Side-chain swaps in a nanobody designed against a cupin

The starting design is a 126-residue nanobody (VHH) that has no reliably predicted position on its target, a cupin from the TACK group. All structures and binding changes described here are computed, and none has been checked by experiment.

Target sequence: MNVEIIPIKAKGRWHVVFREDEKWQCGIYVPENESLEDIKFLELHNAPELFILIKGKINLVLMDESGKVHEIPMEEGKLYIVQTWHNAYRPNGKEGIALVIERPDISTEYRNVNLSR

Starting nanobody: QVQLQESGGGLVQAGGSLRLSCAASGNDNSFIIMGWYRQAPGKERELVASILIDGITNYADSVKGRFTISRDNAKNTVYLQMNSLKPEDTAVYYCAAADSFLYTYGVVKESDFDYWGQGTQVTVSS

This is the structural model for those sequences.
Amino acid sequence: MNVEIIPIKAKGRWHVVFREDEKWQCGIYVPENESLEDIKFLELHNAPELFILIKGKINLVLMDESGKVHEIPMEEGKLYIVQTWHNAYRPNGKEGIALVIERPDISTEYRNVNLSR
Amino acid sequence: QVQLQESGGGLVQAGGSLRLSCAASGNDNSFIIMGWYRQAPGKERELVASILIDGITNYADSVKGRFTISRDNAKNTVYLQMNSLKPEDTAVYYCAAADSFLYTYGVVKESDFDYWGQGTQVTVSS
Repeated sequence: MNVEIIPIKAKGRWHVVFREDEKWQCGIYVPENESLEDIKFLELHNAPELFILIKGKINLVLMDESGKVHEIPMEEGKLYIVQTWHNAYRPNGKEGIALVIERPDISTEYRNVNLSR
Repeated sequence: QVQLQESGGGLVQAGGSLRLSCAASGNDNSFIIMGWYRQAPGKERELVASILIDGITNYADSVKGRFTISRDNAKNTVYLQMNSLKPEDTAVYYCAAADSFLYTYGVVKESDFDYWGQGTQVTVSS
């Protein structure tokens, strides 16, 4: 019987817990930002990412095509398919752990931002 | 008017350690990528290590396990901890940075960097 049982545990901001060659991977994500104002950059990938809240609180921060910023408090029992400029924070530094599923060969573009207004 | 200033170079015996620092000034934002290159006499400049704004690192095979790159985004400063130094590590070490970068599978090219320091000499004696 081939099954791999992996406990969900944080190891820094990001670590991959499983990879199926170049097809897909999943990792454990813990945002380092603790407020909207802590976010100094956004990321854009060339493929969608799936985010799932596992424990605690995480706010997704998205920028749409017009440049408007949206905050989305993640909820248990929901899937978030992220296809735009994004980052995240743990409100007030409280615990927040997400599972992220993505392609292993994702290209990432970065953009500096100032979100303090 | 962006300026990168290296420090921490010097003479050290083989097996020793050095910590290089590079402080940036003249920029308004954190750099997307920062890194260290080195050039030994008579050789082409080569990547030693790089680090993205989100903490993803890349190392030359010749330094993996011995060197560690890190950064302080608030200070726009990048560090290179060099352990178990060898005479082959003797070179001028350059700090480099860029305001934009497209990350694909860890590929980092010299042309990706916009700003360069003047270099600091590291000499490892036998």

Numbering runs sequentially along each chain, not by an antibody scheme, and residues belong to the binder unless marked as the target's. Each mutant is built from and compared with the baseline, the best design so far.

1. Q: Leu52 in CDR2 and Asp99 in CDR3 have no dependable contacts in the starting design. Is Leu52Ser + Asp99Gln worth making?

A: Probably not; binding is predicted to fall. The mutant gives up a hydrophobic side chain and a negative charge, but it also lacks a clear placement, so contacts cannot explain the decline.

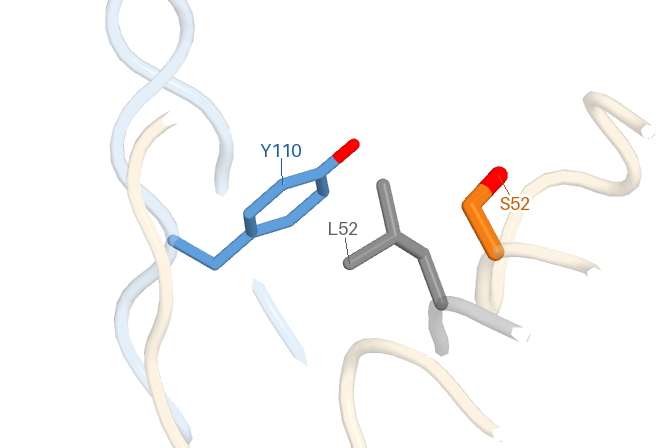
Leu52Ser near target Tyr110, with the old side chain gray, the new one orange and the target blue. Each close-up shows one of several predicted models, with close polar atoms joined by dashes; only those that persist from model to model count as bonds in the text.

2. Q: Ile53 in CDR2, like Asp99, has no assignable partner. Does Ile53Leu + Asp99Asn bind less well than the baseline?

A: Yes, it is predicted to bind less well. Moving a side-chain branch and removing a charge leaves the docking unresolved, and the cause is unclear.

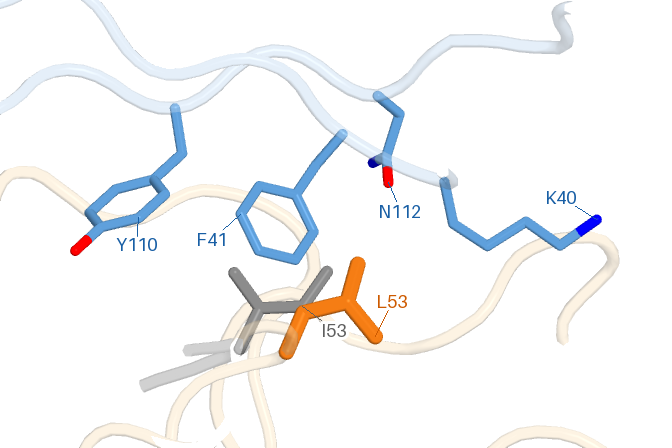
Ile53Leu with target Lys40, Phe41, Tyr110 and Asn112.

3. Q: Should Ser30Arg + Leu102Pro, at CDR1 and CDR3 positions with no established contacts, go into affinity maturation?

A: Yes; it seems to boost predicted binding, and both swaps enter the baseline. The nanobody now has a defined position: Arg30 rests against target Lys40 and makes a backbone hydrogen bond to target Asn112, while Pro102 grazes target Thr108. Arginine's reach or proline's stiffness may help, but neither swap can be credited separately.

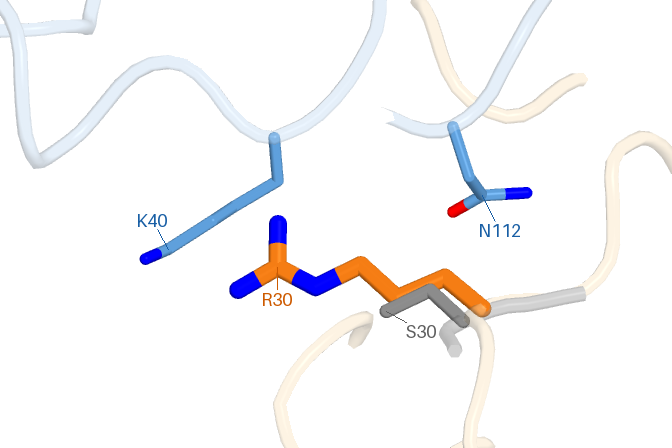
Ser30Arg with target Lys40 and Asn112.

4. Q: Leu52 lightly brushes target Tyr110. Is the Leu52Ile mutant going to bind worse?

A: Yes, far worse by prediction, and its placement becomes uncertain. Isoleucine branches closer to the backbone than leucine, which may be awkward in this particular baseline, though so faint a contact hardly explains so large a loss.

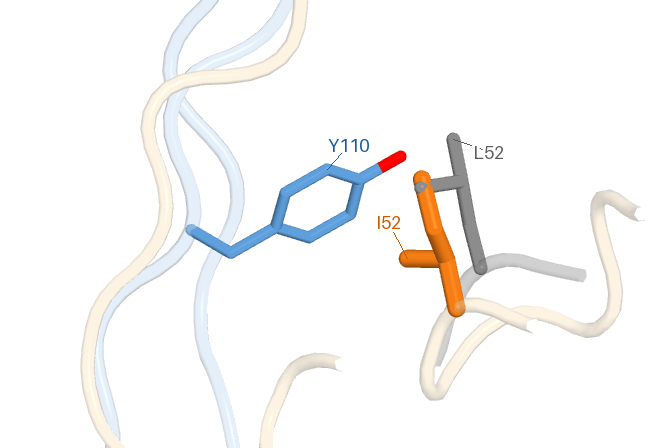
Leu52Ile beside target Tyr110.

5. Q: Arg30 meets target Lys40 and Asn112. Asp54 in CDR2 lies against target Phe41 and Tyr110, hydrogen-bonds to that tyrosine, makes a backbone hydrogen bond to target Arg13, and sits near the like charge of target Glu43. Is Arg30Thr + Asp54Gln worthwhile?

A: Probably not; binding is predicted to fall steeply. No dependable docking remains. Threonine lacks arginine's reach, and glutamine may misplace the bond to target Tyr110, so either could be responsible.

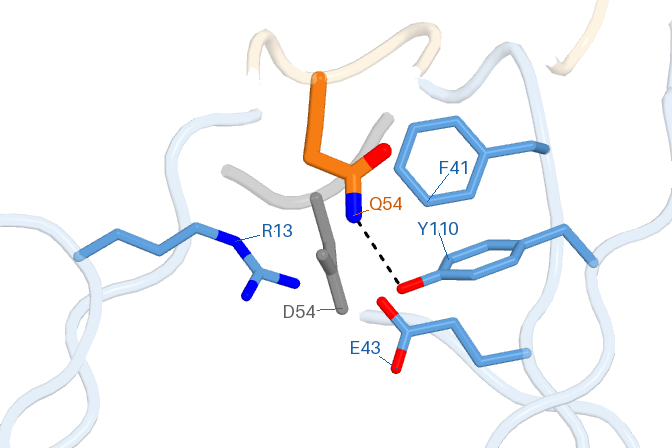
Asp54Gln among target Arg13, Phe41, Glu43 and Tyr110.

6. Q: Ile32 in CDR1 leans on target Tyr110, and Ile53 on target Phe41 and Tyr110. Does Ile32Val + Ile53Thr bind less well than the baseline?

A: Yes, much less well in the prediction, with no settled binding position. Both side chains shrink and one becomes polar, which probably leaves the target's aromatic rings less well covered.

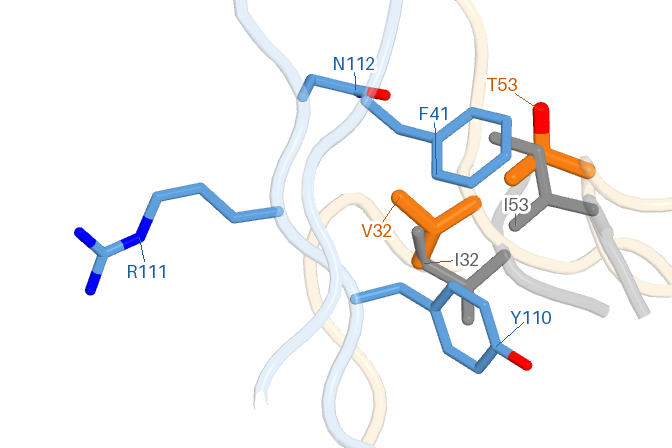
Ile32Val + Ile53Thr with target Phe41, Tyr110, Arg111 and Asn112.

7. Q: Asn29 in CDR1 rests on target Asn112, and Ile32 on target Tyr110. Should Asn29Ser + Ile32Leu go into affinity maturation?

A: No; it seems to undermine predicted binding severely. The mutant cannot be placed reliably. Serine may be too short, or leucine the wrong shape for the tyrosine ring, but the pair does not separate these possibilities.

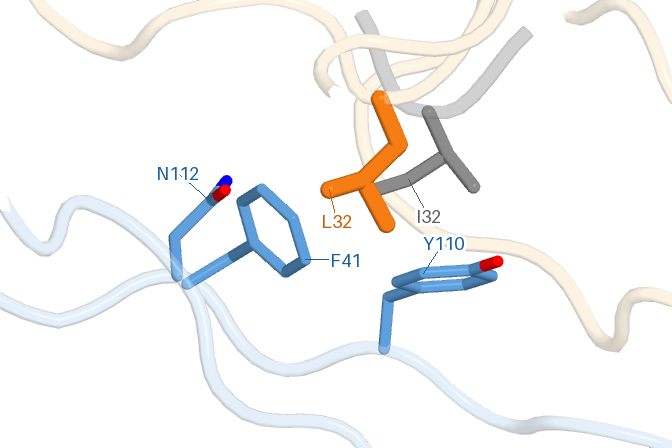
Ile32Leu with target Phe41, Tyr110 and Asn112.

8. Q: Arg30 contacts target Lys40 and Asn112, while Tyr105 in CDR3 skims target Arg19, Pro104 and Ile106. Is Arg30Ser + Tyr105Gly going to bind worse?

A: Yes, it is expected to bind far worse, and the interface is no longer defined. Returning to serine probably sacrifices arginine's packing, and glycine may loosen CDR3.

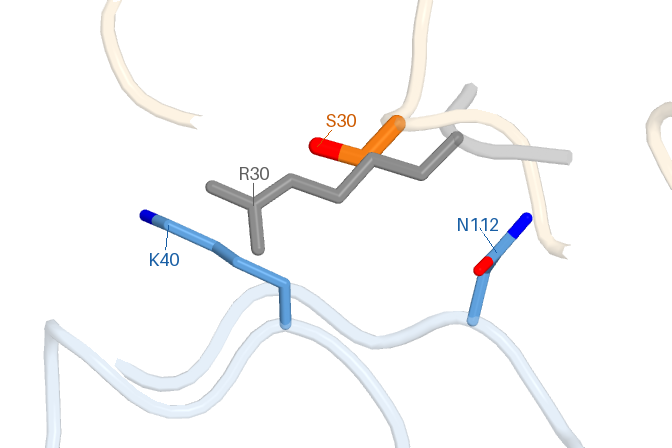
Arg30Ser beside target Lys40 and Asn112.

9. Q: Asp54 hydrogen-bonds to target Arg13 and Tyr110, and Pro102 just reaches target Thr108. Is Asp54Glu + Pro102Ser worth making?

A: Probably not; a large drop in binding is predicted, with no trustworthy contacts. Glutamate keeps the charge but carries it farther out, and serine frees a backbone that proline restrained. Either could disturb the fit.

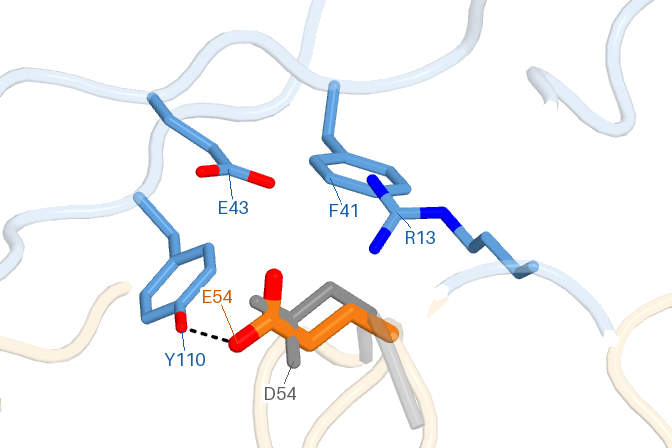
Asp54Glu with target Arg13, Phe41, Glu43 and Tyr110.

10. Q: Asn29 touches target Asn112, and Asp54 sits against target Phe41 and Tyr110. Does Asn29Asp + Asp54Met bind less well than the baseline?

A: Yes, computed binding is much weaker, and the docking is unresolved. Methionine is unlikely to replace aspartate's hydrogen bond to target Tyr110, though the new charge at position 29 may also matter.

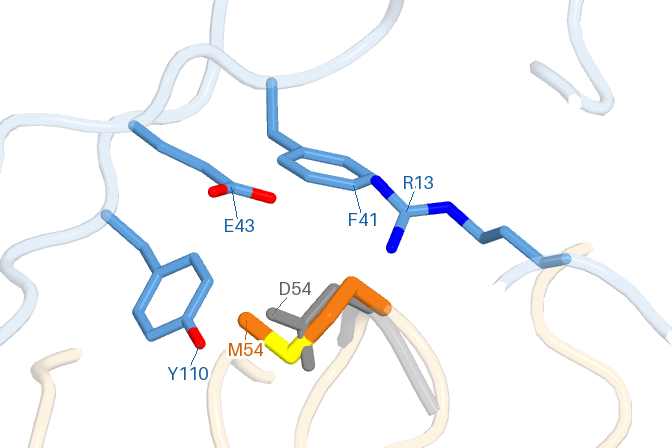
Asp54Met laid onto the earlier design's pose, with target Arg13, Phe41, Glu43 and Tyr110.

11. Q: Tyr103 in CDR3 is hydrogen-bonded to target Thr108, backbone to backbone. Should Tyr103Phe go into affinity maturation?

A: No; it seems to weaken modelled binding greatly, leaving no clear placement. Only the hydroxyl is removed, so the backbone contact does not explain the result. The hydroxyl might help support the loop's shape.

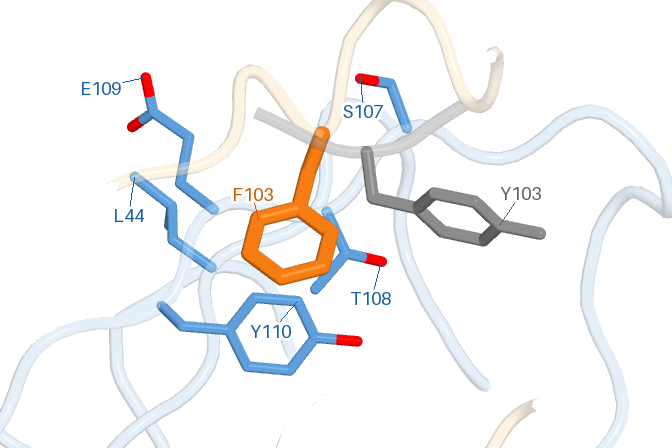
Tyr103Phe overlaid on the earlier design's pose, with target Leu44, Ser107, Thr108, Glu109 and Tyr110.

12. Q: Asp54 bonds to target Tyr110 but lies close to the negative target Glu43. Is Asp54Arg going to bind worse?

A: Yes, far worse according to the prediction, and no reliable complex emerges. A positive charge might seem to suit target Glu43, but arginine is probably too long for this spot and could be repelled by target Arg13.

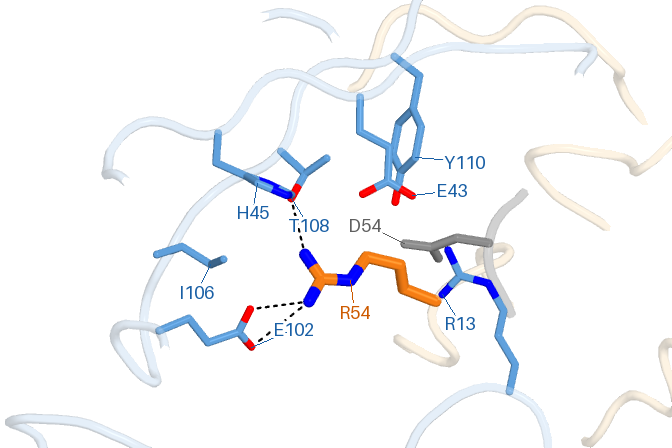
Asp54Arg among target residues including Arg13, Glu43, His45 and Tyr110.

13. Q: Tyr103 pairs with the backbone of target Thr108, and its CDR3 neighbour Thr104 brushes target Asp105, Ile106 and Ser107. Is Tyr103Lys + Thr104Phe worthwhile?

A: Probably not; binding is predicted to fall sharply. The new contacts cannot be assigned. Losing a ring at one position or adding one at the next may shift the loop out of its backbone pairing.

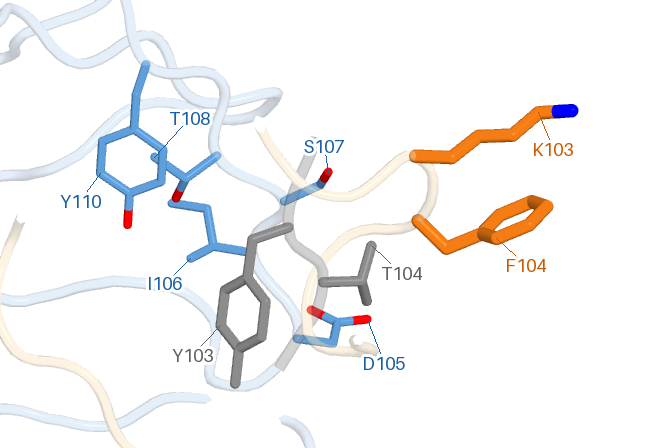
Tyr103Lys + Thr104Phe laid onto the earlier design's pose, with target Asp105, Ile106, Ser107, Thr108 and Tyr110.

14. Q: Asp54 nestles against the rings of target Phe41 and Tyr110. Does Asp54Phe bind less well than the baseline?

A: Yes, it is predicted to bind far less well, without a settled position. Despite the aromatic neighbours, the site appears to need a small polar group, and phenylalanine is bulky and cannot supply the side-chain hydrogen bond.

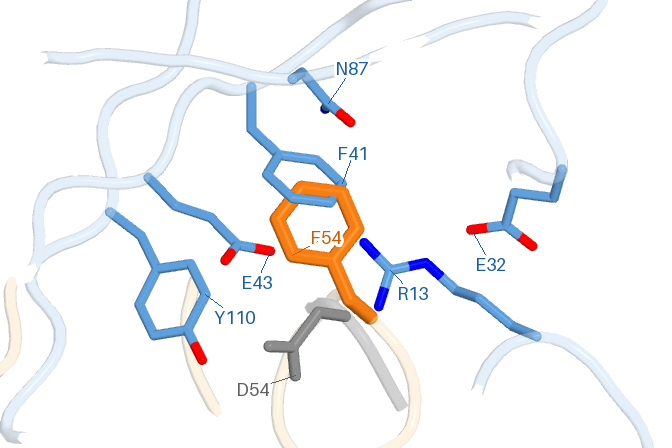
Asp54Phe overlaid on the earlier design's pose, with target residues including Arg13, Phe41, Glu43 and Tyr110.

15. Q: Asp54 bonds to target Arg13 and Tyr110, and Tyr103 to target Thr108. Should Asp54Tyr + Tyr103Asp go into affinity maturation?

A: No; it seems to undermine computed binding badly, and the docking becomes uncertain. Both positions have been sensitive to single swaps, so added bulk at 54 and the lost tyrosine at 103 may each contribute.

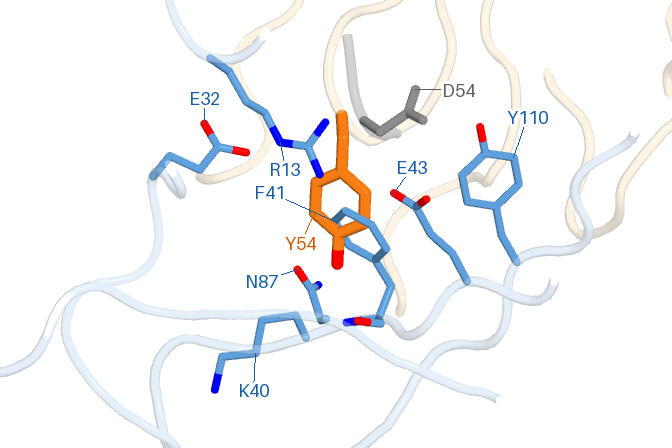
Asp54Tyr laid onto the earlier design's pose, with target residues including Arg13, Phe41, Glu43 and Tyr110.

16. Q: Leu52 makes only glancing contact with target Tyr110, as Pro102 does with target Thr108. Is Leu52Ile + Pro102Ile going to bind worse?

A: No, it is predicted to bind better, and both swaps join the baseline. Ile52 now presses on target Tyr110 and Ile102 on target Glu109. Farther away, Arg30 gains hydrogen bonds to target Asn112 and to the backbones of target Lys40 and Val113, suggesting a snugger fit overall. Since Leu52Ile alone fared very poorly, Ile102 appears either to compensate for it or to change how it sits.

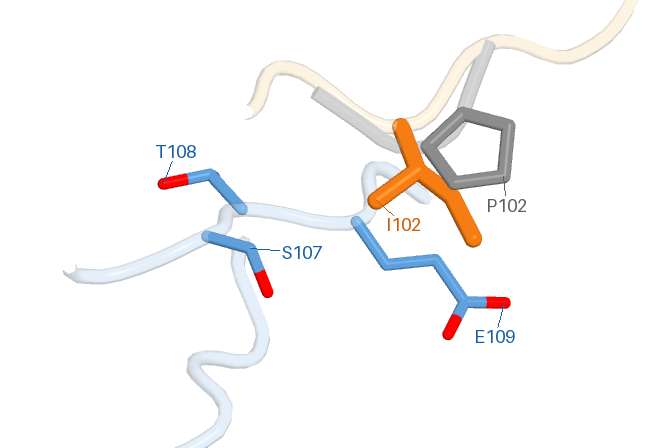
Pro102Ile with target Ser107, Thr108 and Glu109.

17. Q: In this baseline, the binder's Tyr105 only grazes the target's Asp105. Is Tyr105Pro worth making?

A: Probably, yes. A gain in binding is predicted, and the swap is carried forward. Pro105 sits against target Asp105, perhaps because its compact ring steadies CDR3 close to the surface. The gain comes even though Arg30 loses its bond to the backbone of target Val113 and now lies near the like charge of target Lys40.

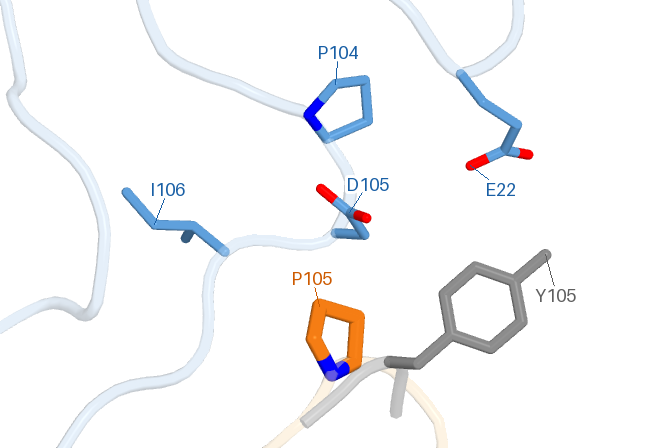
Tyr105Pro with target Glu22, Pro104, Asp105 and Ile106.

18. Q: Asn29 lies against target Asn112. Does Asn29Thr bind less well than the baseline?

A: No, it is expected to bind about as well, and the baseline keeps Asn29. Threonine touches the same target residue, so another small polar side chain can apparently do the job.

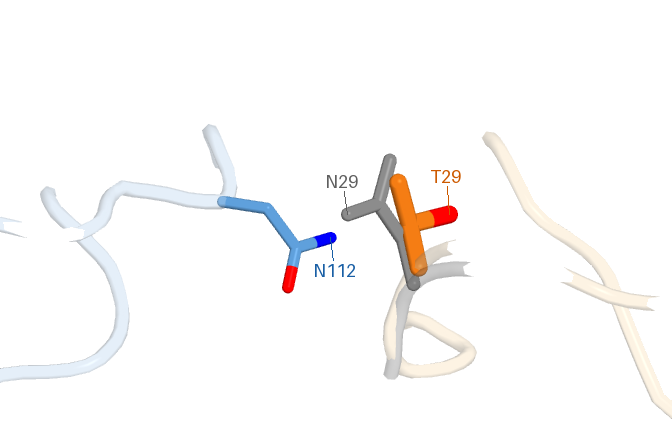
Asn29Thr beside target Asn112.

The best design overall is mutant 17, which carries Ser30Arg + Leu52Ile + Leu102Ile + Tyr105Pro relative to the start. It is predicted to bind far better than the starting nanobody, although confidence in its modelled interface is only moderate.

Final nanobody: QVQLQESGGGLVQAGGSLRLSCAASGNDNRFIIMGWYRQAPGKERELVASIIIDGITNYADSVKGRFTISRDNAKNTVYLQMNSLKPEDTAVYYCAAADSFIYTPGVVKESDFDYWGQGTQVTVSS

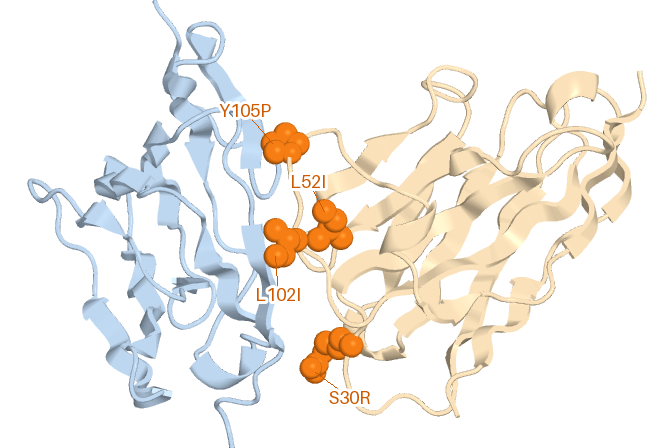
The whole final complex, with the target pale blue, the binder pale orange and the side chains that differ from the start as orange spheres.

What this target wants from a binder

The predictions favor hydrophobic cover for the target's aromatic patch, with Ile32, Ile52 and Ile53 on target Tyr110 and Ile53 also on target Phe41. Ile52 is favored only in company with Ile102. Beside them, they favor the short, hydrogen-bonding Asp54, despite its closeness to target Glu43.

In CDR1, they favor a long Arg30 against target Lys40 and Asn112, with either asparagine or threonine at 29. In CDR3, they favor a branched, hydrophobic Ile102 on target Glu109, Tyr103 paired with the backbone of target Thr108, and a compact Pro105 on target Asp105.

The clearest things to avoid, by prediction, are a bulky or positive residue at 54 and removal of the Tyr103 hydroxyl. Shortening Arg30 and trimming or reshaping Ile32 and Ile53 also look unfavorable, though that evidence comes only from paired swaps.